Nanobody variants against a HIT domain protein from Thermoplasmatales

We begin with a nanobody that sits against a HIT domain-containing protein from Thermoplasmatales, making contact mainly through its first two binding loops, CDR1 and CDR2.

The target sequence is: MYDETCVFCREIANKGNAAFVYGNSNILAFMDNAPIEEGHVLVIPRNHYENIYDVDKDIYLELQLAVKRIAIAIRETLKTDGLNIGQNNGRVANQMVMHYHVHIIPRYYRKKINWERETARIDDLEIIATRIRAGIKEVEL

The starting nanobody is: QLQLVESGGGLVQAGGSMRLSCAASRNTDFYNMGWHRQAPGKQRELVAKIFFGVADYADSVKGRFTISRDNTKNTVYLQMNSLKVEDTAVYYCAARTGRSSDPYWGQGTQVTVSS

Backbone model:
């Protein structure tokens, strides 16, 4: 399912306008372009589902396995001290893009969260994505 | 840096079939790969694209052309069936990533369909 009003459908799923770390016909994962921390990844279904209540069971399960694989790769390649893995479901819970997505956010000792969330350059995002992609190939579940 | 080399073009009779190949100089798994064509006196147009296993086609070729990729060979194919004289054009392979607004282009291969 495709929603023309959805920025993830238009720019990510259709056009491929992101630095991708993982993908197939069901699941896409890419660098957040306004990251809370370097290495901040978003994982989405390719098809449009608004939130956890809407996502198909089999797609949801596949997405969670992808999240686990990507999280392991991020830990190993970026040498993270921890990770936040989370999702917002509904506007009251601060969901800003109404396409189901899971955040994977690296955390490091002695680093502040980037509250300003400035837009990162696509070239910088692609460098990090390339490292994470290489790490994903090494993950065995 | 990424280089794309098309092959497989030539002369074919209307109703015939032809397969184009686009060999990439490096892995393109994460690229939106496509075929475009430019007929004499016309603008270059998208024919087909494939991105993470999902293919899209121009209306004029849907049902007759099939795009596919073999990631082990870094190669994208365009299978063209039921060819028409209107399919005569130079066919270009294109690769797009989020790193650049401009795609990488191959040099093109001529396809000529005779009646």
């Amino acid at each position: 399912m495709y929603d023309e009003t959805c920025v993830f459908c238009r720019e990510i799923a259709n056009k491929g306008n992101a630095a991708f770390v993982y993908g197939n016909s069901n699941i896409l994962a890419f660098m957040d372009n306004a990251p809370i921390e370097e290495g901040h990844v978003l994982v989405i279904p390719r098809n449009h589902y608004e939130n956890i209540y809407d996502v198909d069971k089999d797609i949801y399960l596949e997405l969670q396995l992808a999240v686990k694989r990507i999280a392991i790769a991020i830990r190993e390649t970026l040498k993270t001290d921890g990770l936040n893995i989370g999702q917002n479901n509904g506007r009251v819970a601060n969901q800003m893009v109404m396409h189901y997505h899971v955040h994977i956010i690296p955390r490091y000792y002695r680093k502040k969260i980037n509250w300003e969330r400035e837009t990162a350059r696509i070239d910088d995002l692609e460098i990090i994505a390339t490292r994470i992609r290489a790490g994903i190939k090494e993950v065995e579940l | 840096q990424l280089q794309l080399v098309e092959s497989g073009g030539g002369l074919v009779q209307a109703g015939g079939s032809m397969r184009l190949s686009c060999a990439a100089s490096r892995n393109t798994d994460f690229y939106n790969m496509g075929w475009h064509r430019q007929a004499p006196g016309k603008q270059r147009e998208l024919v087909a694209k494939i991105f993470f296993g999902v293919a899209d086609y121009a209306d004029s070729v849907k049902g007759r052309f099939t795009i596919s990729r073999d990631n082990t060979k870094n190669t994208v194919y365009l299978q063209m069936n039921s060819l028409k004289v209107e399919d005569t054009a130079v066919y270009y392979c294109a690769a797009r990533t989020g790193r650049s607004s401009d795609p990488y282009w191959g040099q093109g291969t001529q396809v000529t369909v005779s009646s």

Numbering runs sequentially along each chain and follows no antibody scheme. Every structure and binding outcome here is a computer prediction, with nothing measured.

In CDR1, Phe30 rests against the target's Phe20, Val21, Tyr22 and Arg133. In CDR2, Lys49 hydrogen bonds to target Asn14, Phe51 lies against target Gly16 and Phe20, and Val54 meets target Ser25 and Arg46. The binder's Phe52 covers a patch made of target Phe20, Gly23, Asn24 and Leu28, and shares a backbone hydrogen bond with target Ser25.

Our first round changes Asn32 to Val in CDR1, and the variant is predicted to bind far more weakly. The asparagine only grazes target Asn14 and Lys15, and the variant cannot be placed reliably, so the contacts explain little. Perhaps a branched, nonpolar side chain is a poor match for these polar neighbors.

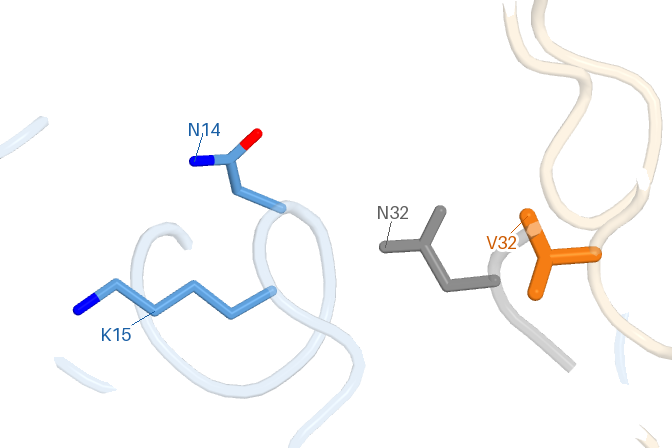
Asn32 to Val is shown near target Asn14 and Lys15, with the old side chain gray, the new one orange and target residues blue. Throughout, dashed lines are the polar contacts of just the one model drawn; some don't hold up in repeat predictions, and the text doesn't count them.

Round two returns to the starting design and takes Phe52 to Asp, which is computed to be strongly unfavorable. No dependable binding arrangement emerges. The ring had covered target Phe20 and Leu28, and a short, charged group would probably pay to shed its water there while filling little of the space.

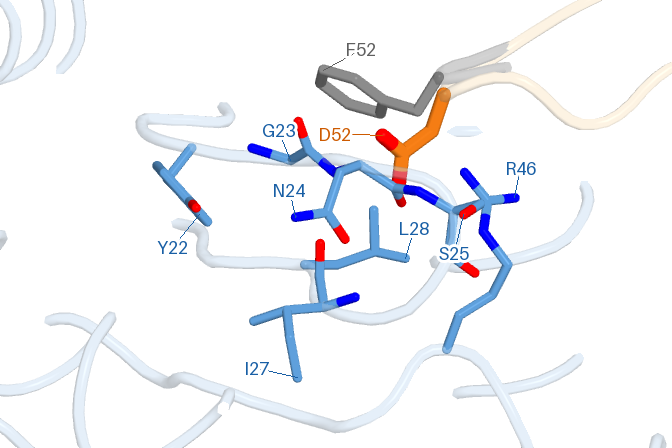
Phe52 to Asp is laid onto the earlier pose, near target Gly23, Asn24, Ser25 and Leu28.

In round three, the binder's Lys49 goes to Tyr, Phe52 to Arg and Thr97 to Lys, and it is predicted to bind much worse. Its position on the target becomes uncertain. Thr97 had only brushed target Glu126, so losing the lysine that bonds to target Asn14, or the ring at 52, seems the likelier cause, though we cannot separate the three.

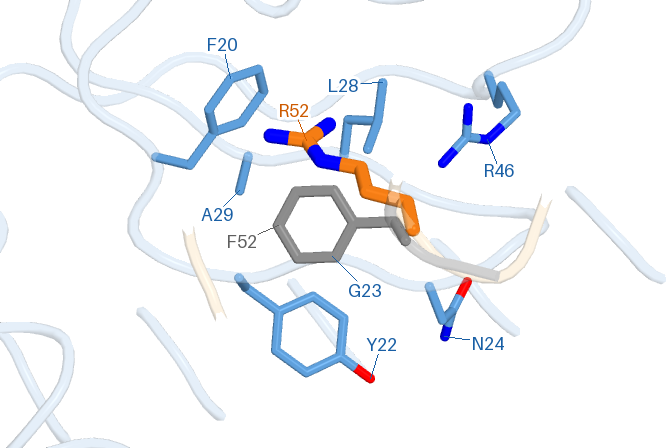
Phe52 to Arg is overlaid on the earlier pose, among target Phe20, Tyr22, Leu28 and Arg46.

Round four tries Phe52 to Leu alone, and this nanobody is predicted to bind more weakly. The loss is smaller than with aspartate, although the complex again cannot be modelled with confidence. Leucine keeps the hydrophobic character, which suggests that the patch around target Gly23 also prefers the breadth of a flat ring.

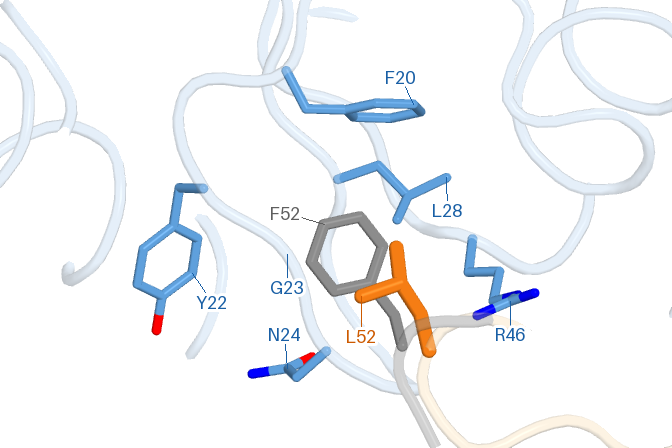
Phe52 to Leu appears with target Phe20, Gly23, Asn24 and Leu28.

Round five combines Phe30 to Tyr, Val54 to Tyr and Arg99 to Gly, a set computed to be highly unfavorable. It enlarges the binder side chain against target Ser25 and Arg46, adds a hydroxyl to the ring beside target Val21, and removes an arginine that skims target Ile122 and Asp123. Crowding at 54 is plausible, but we have no trustworthy structure and cannot blame any one substitution.

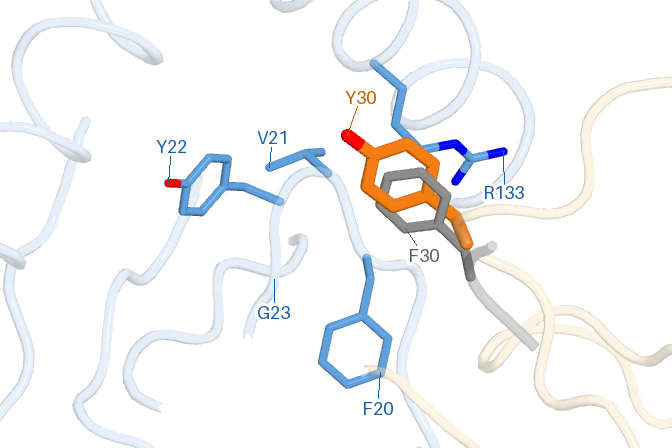
Phe30 to Tyr is drawn beside target Phe20, Val21, Tyr22 and Arg133.

With Phe52 to Gln in round six, the nanobody is predicted to bind far worse than the starting design, still our running best. Its new contacts cannot be assigned. Glutamine is neutral but polar, so charge is apparently not the only thing the surface around target Phe20 and Leu28 disfavors.

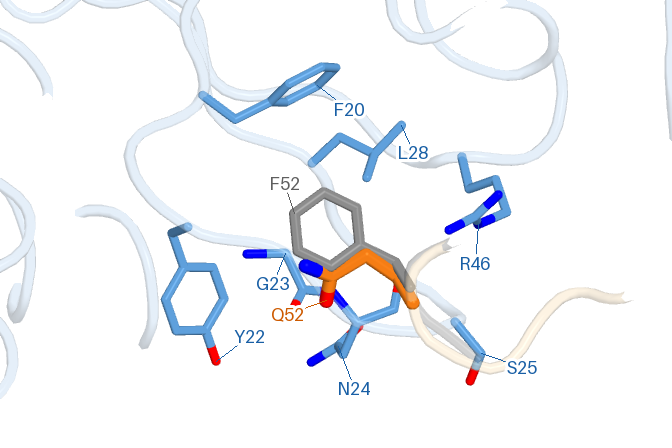
Phe52 to Gln is superimposed on the earlier pose, with target Phe20, Asn24, Ser25 and Leu28.

Round seven changes Phe51 to Leu, and the variant is predicted to bind more tightly. Leucine gives up the contact with target Gly16, but still touches target Phe20 and keeps the backbone hydrogen bond to target Arg46. Elsewhere, the binder's Asn32 and Arg96 now lean on target Lys15, while Phe52 loses its backbone bond to target Ser25. The smaller side chain may let the neighboring loops settle closer. We carry Leu51 forward in the running best.

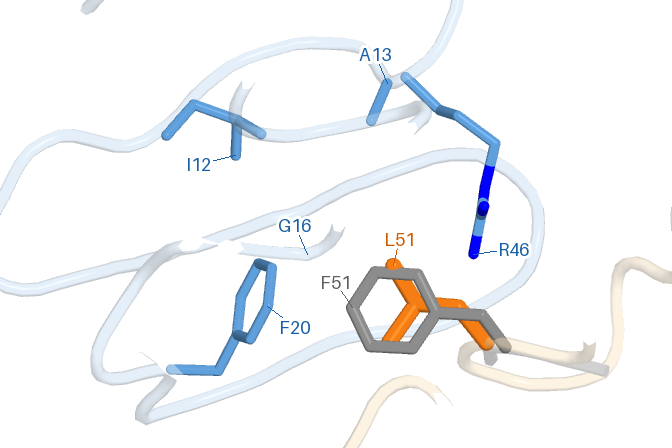
Phe51 to Leu is shown with target Gly16, Phe20 and Arg46.

On that background, round eight takes Phe52 to Arg, which is computed to be very unfavorable and leaves the binding mode unresolved. This time the arginine is tested alone. It would put a positive charge on a largely nonpolar patch close to target Arg46, a likely mismatch on both counts.

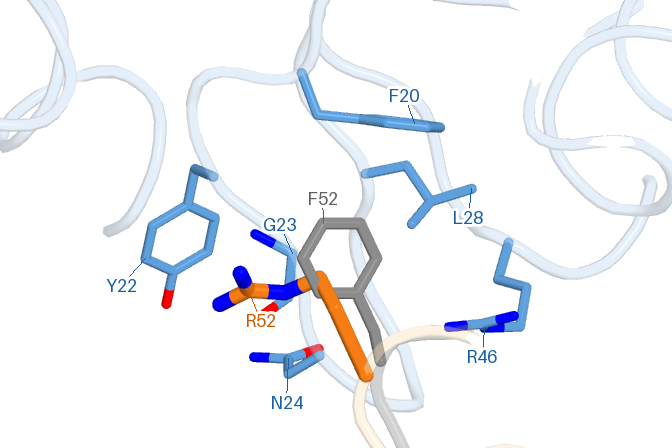
Phe52 to Arg is laid onto the earlier pose, near target Phe20, Gly23, Leu28 and Arg46.

Round nine brings Asn32 to Val, Arg96 to Lys and Arg99 to Asn, and the nanobody is predicted to bind much more weakly. In the running best, Asn32 hydrogen bonds to the backbone of target Asn14 and Lys15, Arg96 touches that same lysine, and Arg99 forms a salt bridge with target Asp123. The variant has no credible placement. Valine's side chain cannot make hydrogen bonds and has already fared badly alone, so it is a reasonable suspect.

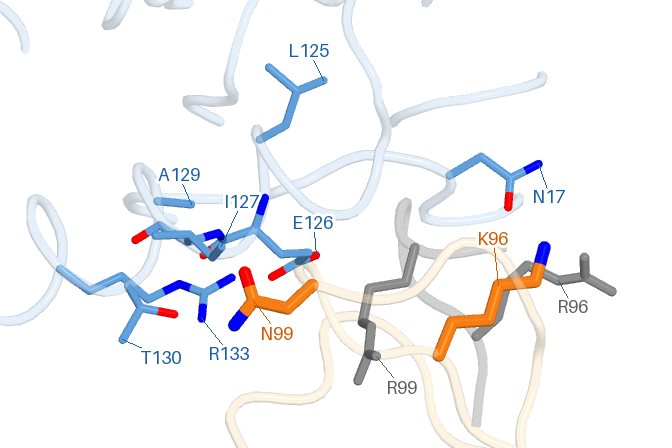
Arg96 to Lys and Arg99 to Asn are overlaid on the earlier pose, with target Asn17, Glu126 and Arg133.

For round ten, Phe30 to Asp, Arg96 to Thr and Ser100 to Met are together computed to be strongly unfavorable. The binder loses the ring lying on target Phe20, Val21 and Arg133, along with the long side chain reaching target Lys15, whereas Ser100 had scarcely met target Ile122. Lost packing could explain this, but the new geometry is too uncertain to tell.

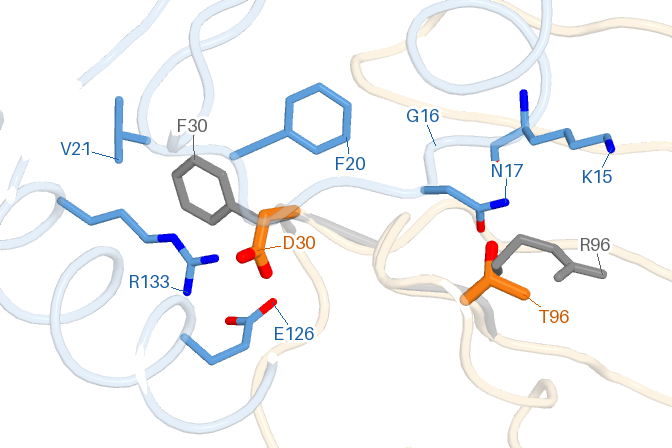
Phe30 to Asp and Arg96 to Thr are placed on the earlier pose, beside target Lys15, Phe20, Val21 and Arg133.

Round eleven makes Asn32 to Ala, Phe52 to Ile and Val54 to Ile, giving a nanobody predicted to bind far worse. No convincing complex results. Alanine lacks the amide that bonds to the target backbone, isoleucine at 52 lacks the flat face, and isoleucine at 54 adds bulk by target Ser25 and Arg46. Any of these might contribute.

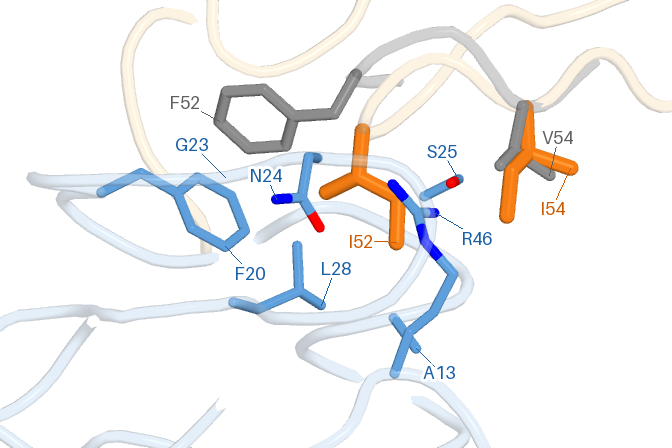
Phe52 to Ile and Val54 to Ile are superimposed on the earlier pose, with target Phe20, Ser25, Leu28 and Arg46.

In round twelve, we take Phe30 to His, Thr97 to Asn and Arg99 to Thr, and the design is predicted to bind better. His30 leaves target Phe20 and Val21 but stays against target Arg133, and hydrogen bonds to both that arginine and target Glu126. The binder's Arg96 also gains a hydrogen bond to target Asn17.

There are costs in CDR3: position 97 loses its hydrogen bond to target Glu126, position 99 its salt bridge to target Asp123, and Gly98 its backbone bond to target Ala18. The new polar contacts may outweigh these losses, but the credit belongs to the set. All three substitutions join Leu51 in the running best.

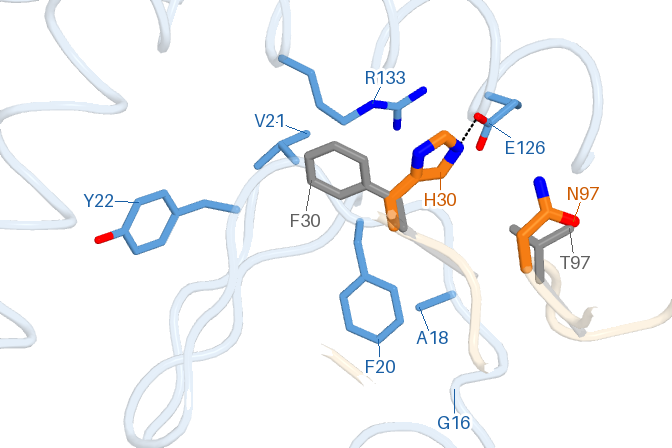
Phe30 to His and Thr97 to Asn appear with target Ala18, Phe20, Glu126 and Arg133.

Round thirteen changes Phe52 to Tyr, Arg96 to Asn and Thr99 to Val, and the result is predicted to bind far more weakly. Much looks intact: Tyr52 covers the same patch, Asn96 still bonds to target Asn17, and Val99 finds target Asn33. However, the backbone hydrogen bond from position 52 to target Arg46 disappears, as does the hydrogen bond from His30 to target Arg133. The added hydroxyl may shift the fit, though its effect is not isolated.

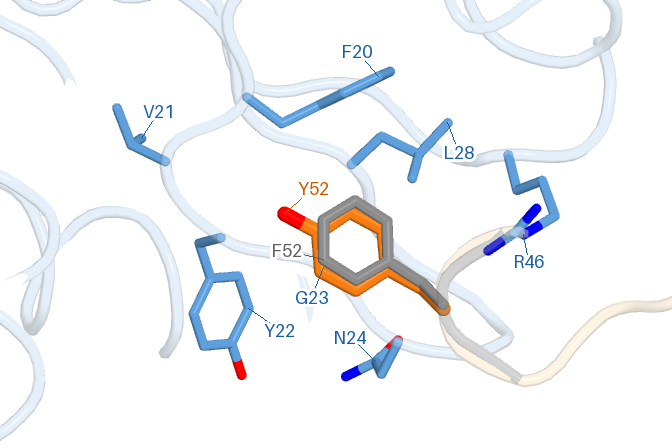
Phe52 to Tyr is drawn among target Phe20, Tyr22, Gly23, Leu28 and Arg46.

Val54 to Glu, Arg96 to Tyr and Thr99 to Val make up round fourteen, which is computed to be highly unfavorable. The binder's Glu54 still lies against target Ser25 and Arg46, but gains no salt bridge. Tyr96 has no lasting contact, forfeiting the hydrogen bond to target Asn17, which Val99 now touches. An unpaired charge and a lost bond are possible causes, and Val99, shared with the previous round, cannot be excluded.

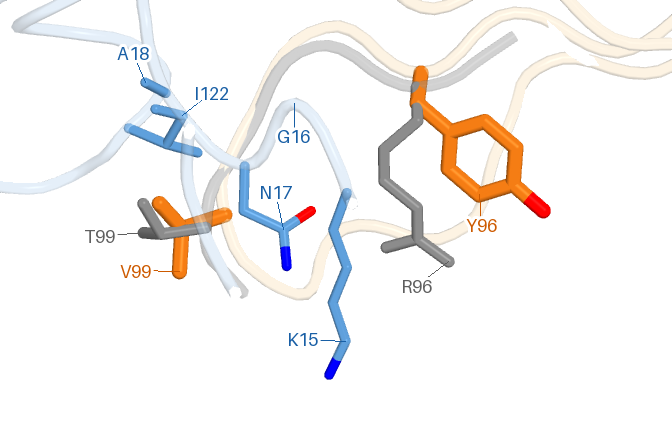
Thr99 to Val and Arg96 to Tyr are shown near target Lys15, Asn17 and Ile122.

Round fifteen takes Asp29 to Glu, His30 to Tyr and Asn97 back to Thr, and the nanobody is predicted to bind more tightly. Where Asp29 had no stable partner, the longer Glu29 forms a salt bridge with target Lys137. Tyr30 trades histidine's hydrogen bonds for renewed packing against target Phe20 and Val21, while staying on target Arg133. Thr97 makes no persistent contact, but its neighbor Gly98 regains the backbone bond to target Ala18. Tyr30 was also part of the unfavorable fifth round, which shows why we should not judge one substitution by its group. All three are kept.

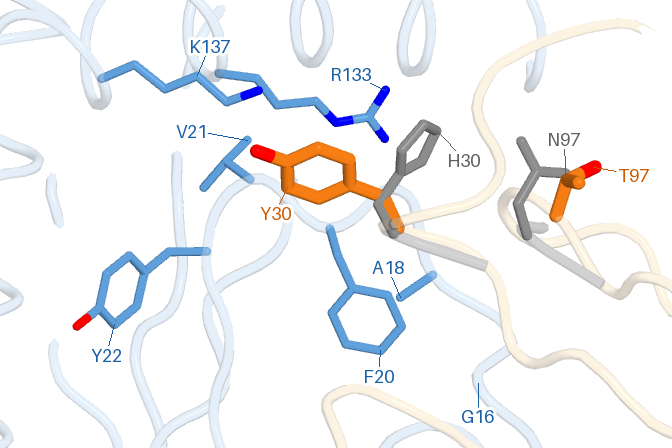
His30 to Tyr and Asn97 to Thr appear with target Ala18, Phe20, Val21 and Arg133.

This variant ranks best overall and is predicted to bind far better than the start, with a confidently modelled interface. Its net substitutions are Asp29 to Glu, Phe30 to Tyr, Phe51 to Leu and Arg99 to Thr.

Its sequence is: QLQLVESGGGLVQAGGSMRLSCAASRNTEYYNMGWHRQAPGKQRELVAKILFGVADYADSVKGRFTISRDNTKNTVYLQMNSLKVEDTAVYYCAARTGTSSDPYWGQGTQVTVSS

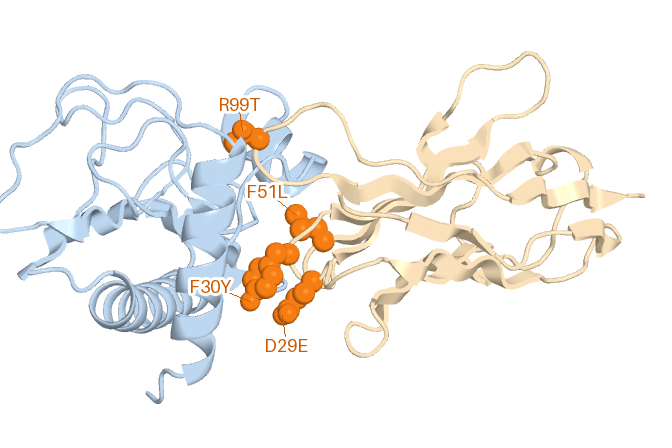
The whole final complex is shown with the target pale blue, the binder pale orange and the side chains that differ from the start as orange spheres.

So what does this target want from a binder? Most clearly, the predictions favor phenylalanine at binder position 52, spread across target Phe20, Tyr22, Gly23, Asn24 and Leu28. Next door at 51, they prefer leucine to phenylalanine. At 30, the favored designs all hold a ring against target Arg133, with tyrosine in the best one.

Around this core, the predictions favor polar partners: Asn32 for the backbone of target Asn14 and Lys15, and Lys49 for target Asn14. The best design also pairs Tyr31 with target Glu126, Glu29 with target Lys137 and the Gly98 backbone with target Ala18, while the compact Val54 and Thr99 rest on target Arg46 and Ile122 respectively.

The predictions argue against valine at 32 and against charged, polar or aliphatic replacements at 52. Every design that alters Lys49, Val54 or Arg96, or puts tyrosine at 52, is also predicted to bind much worse, but those warnings are less certain because the substitutions always came with others.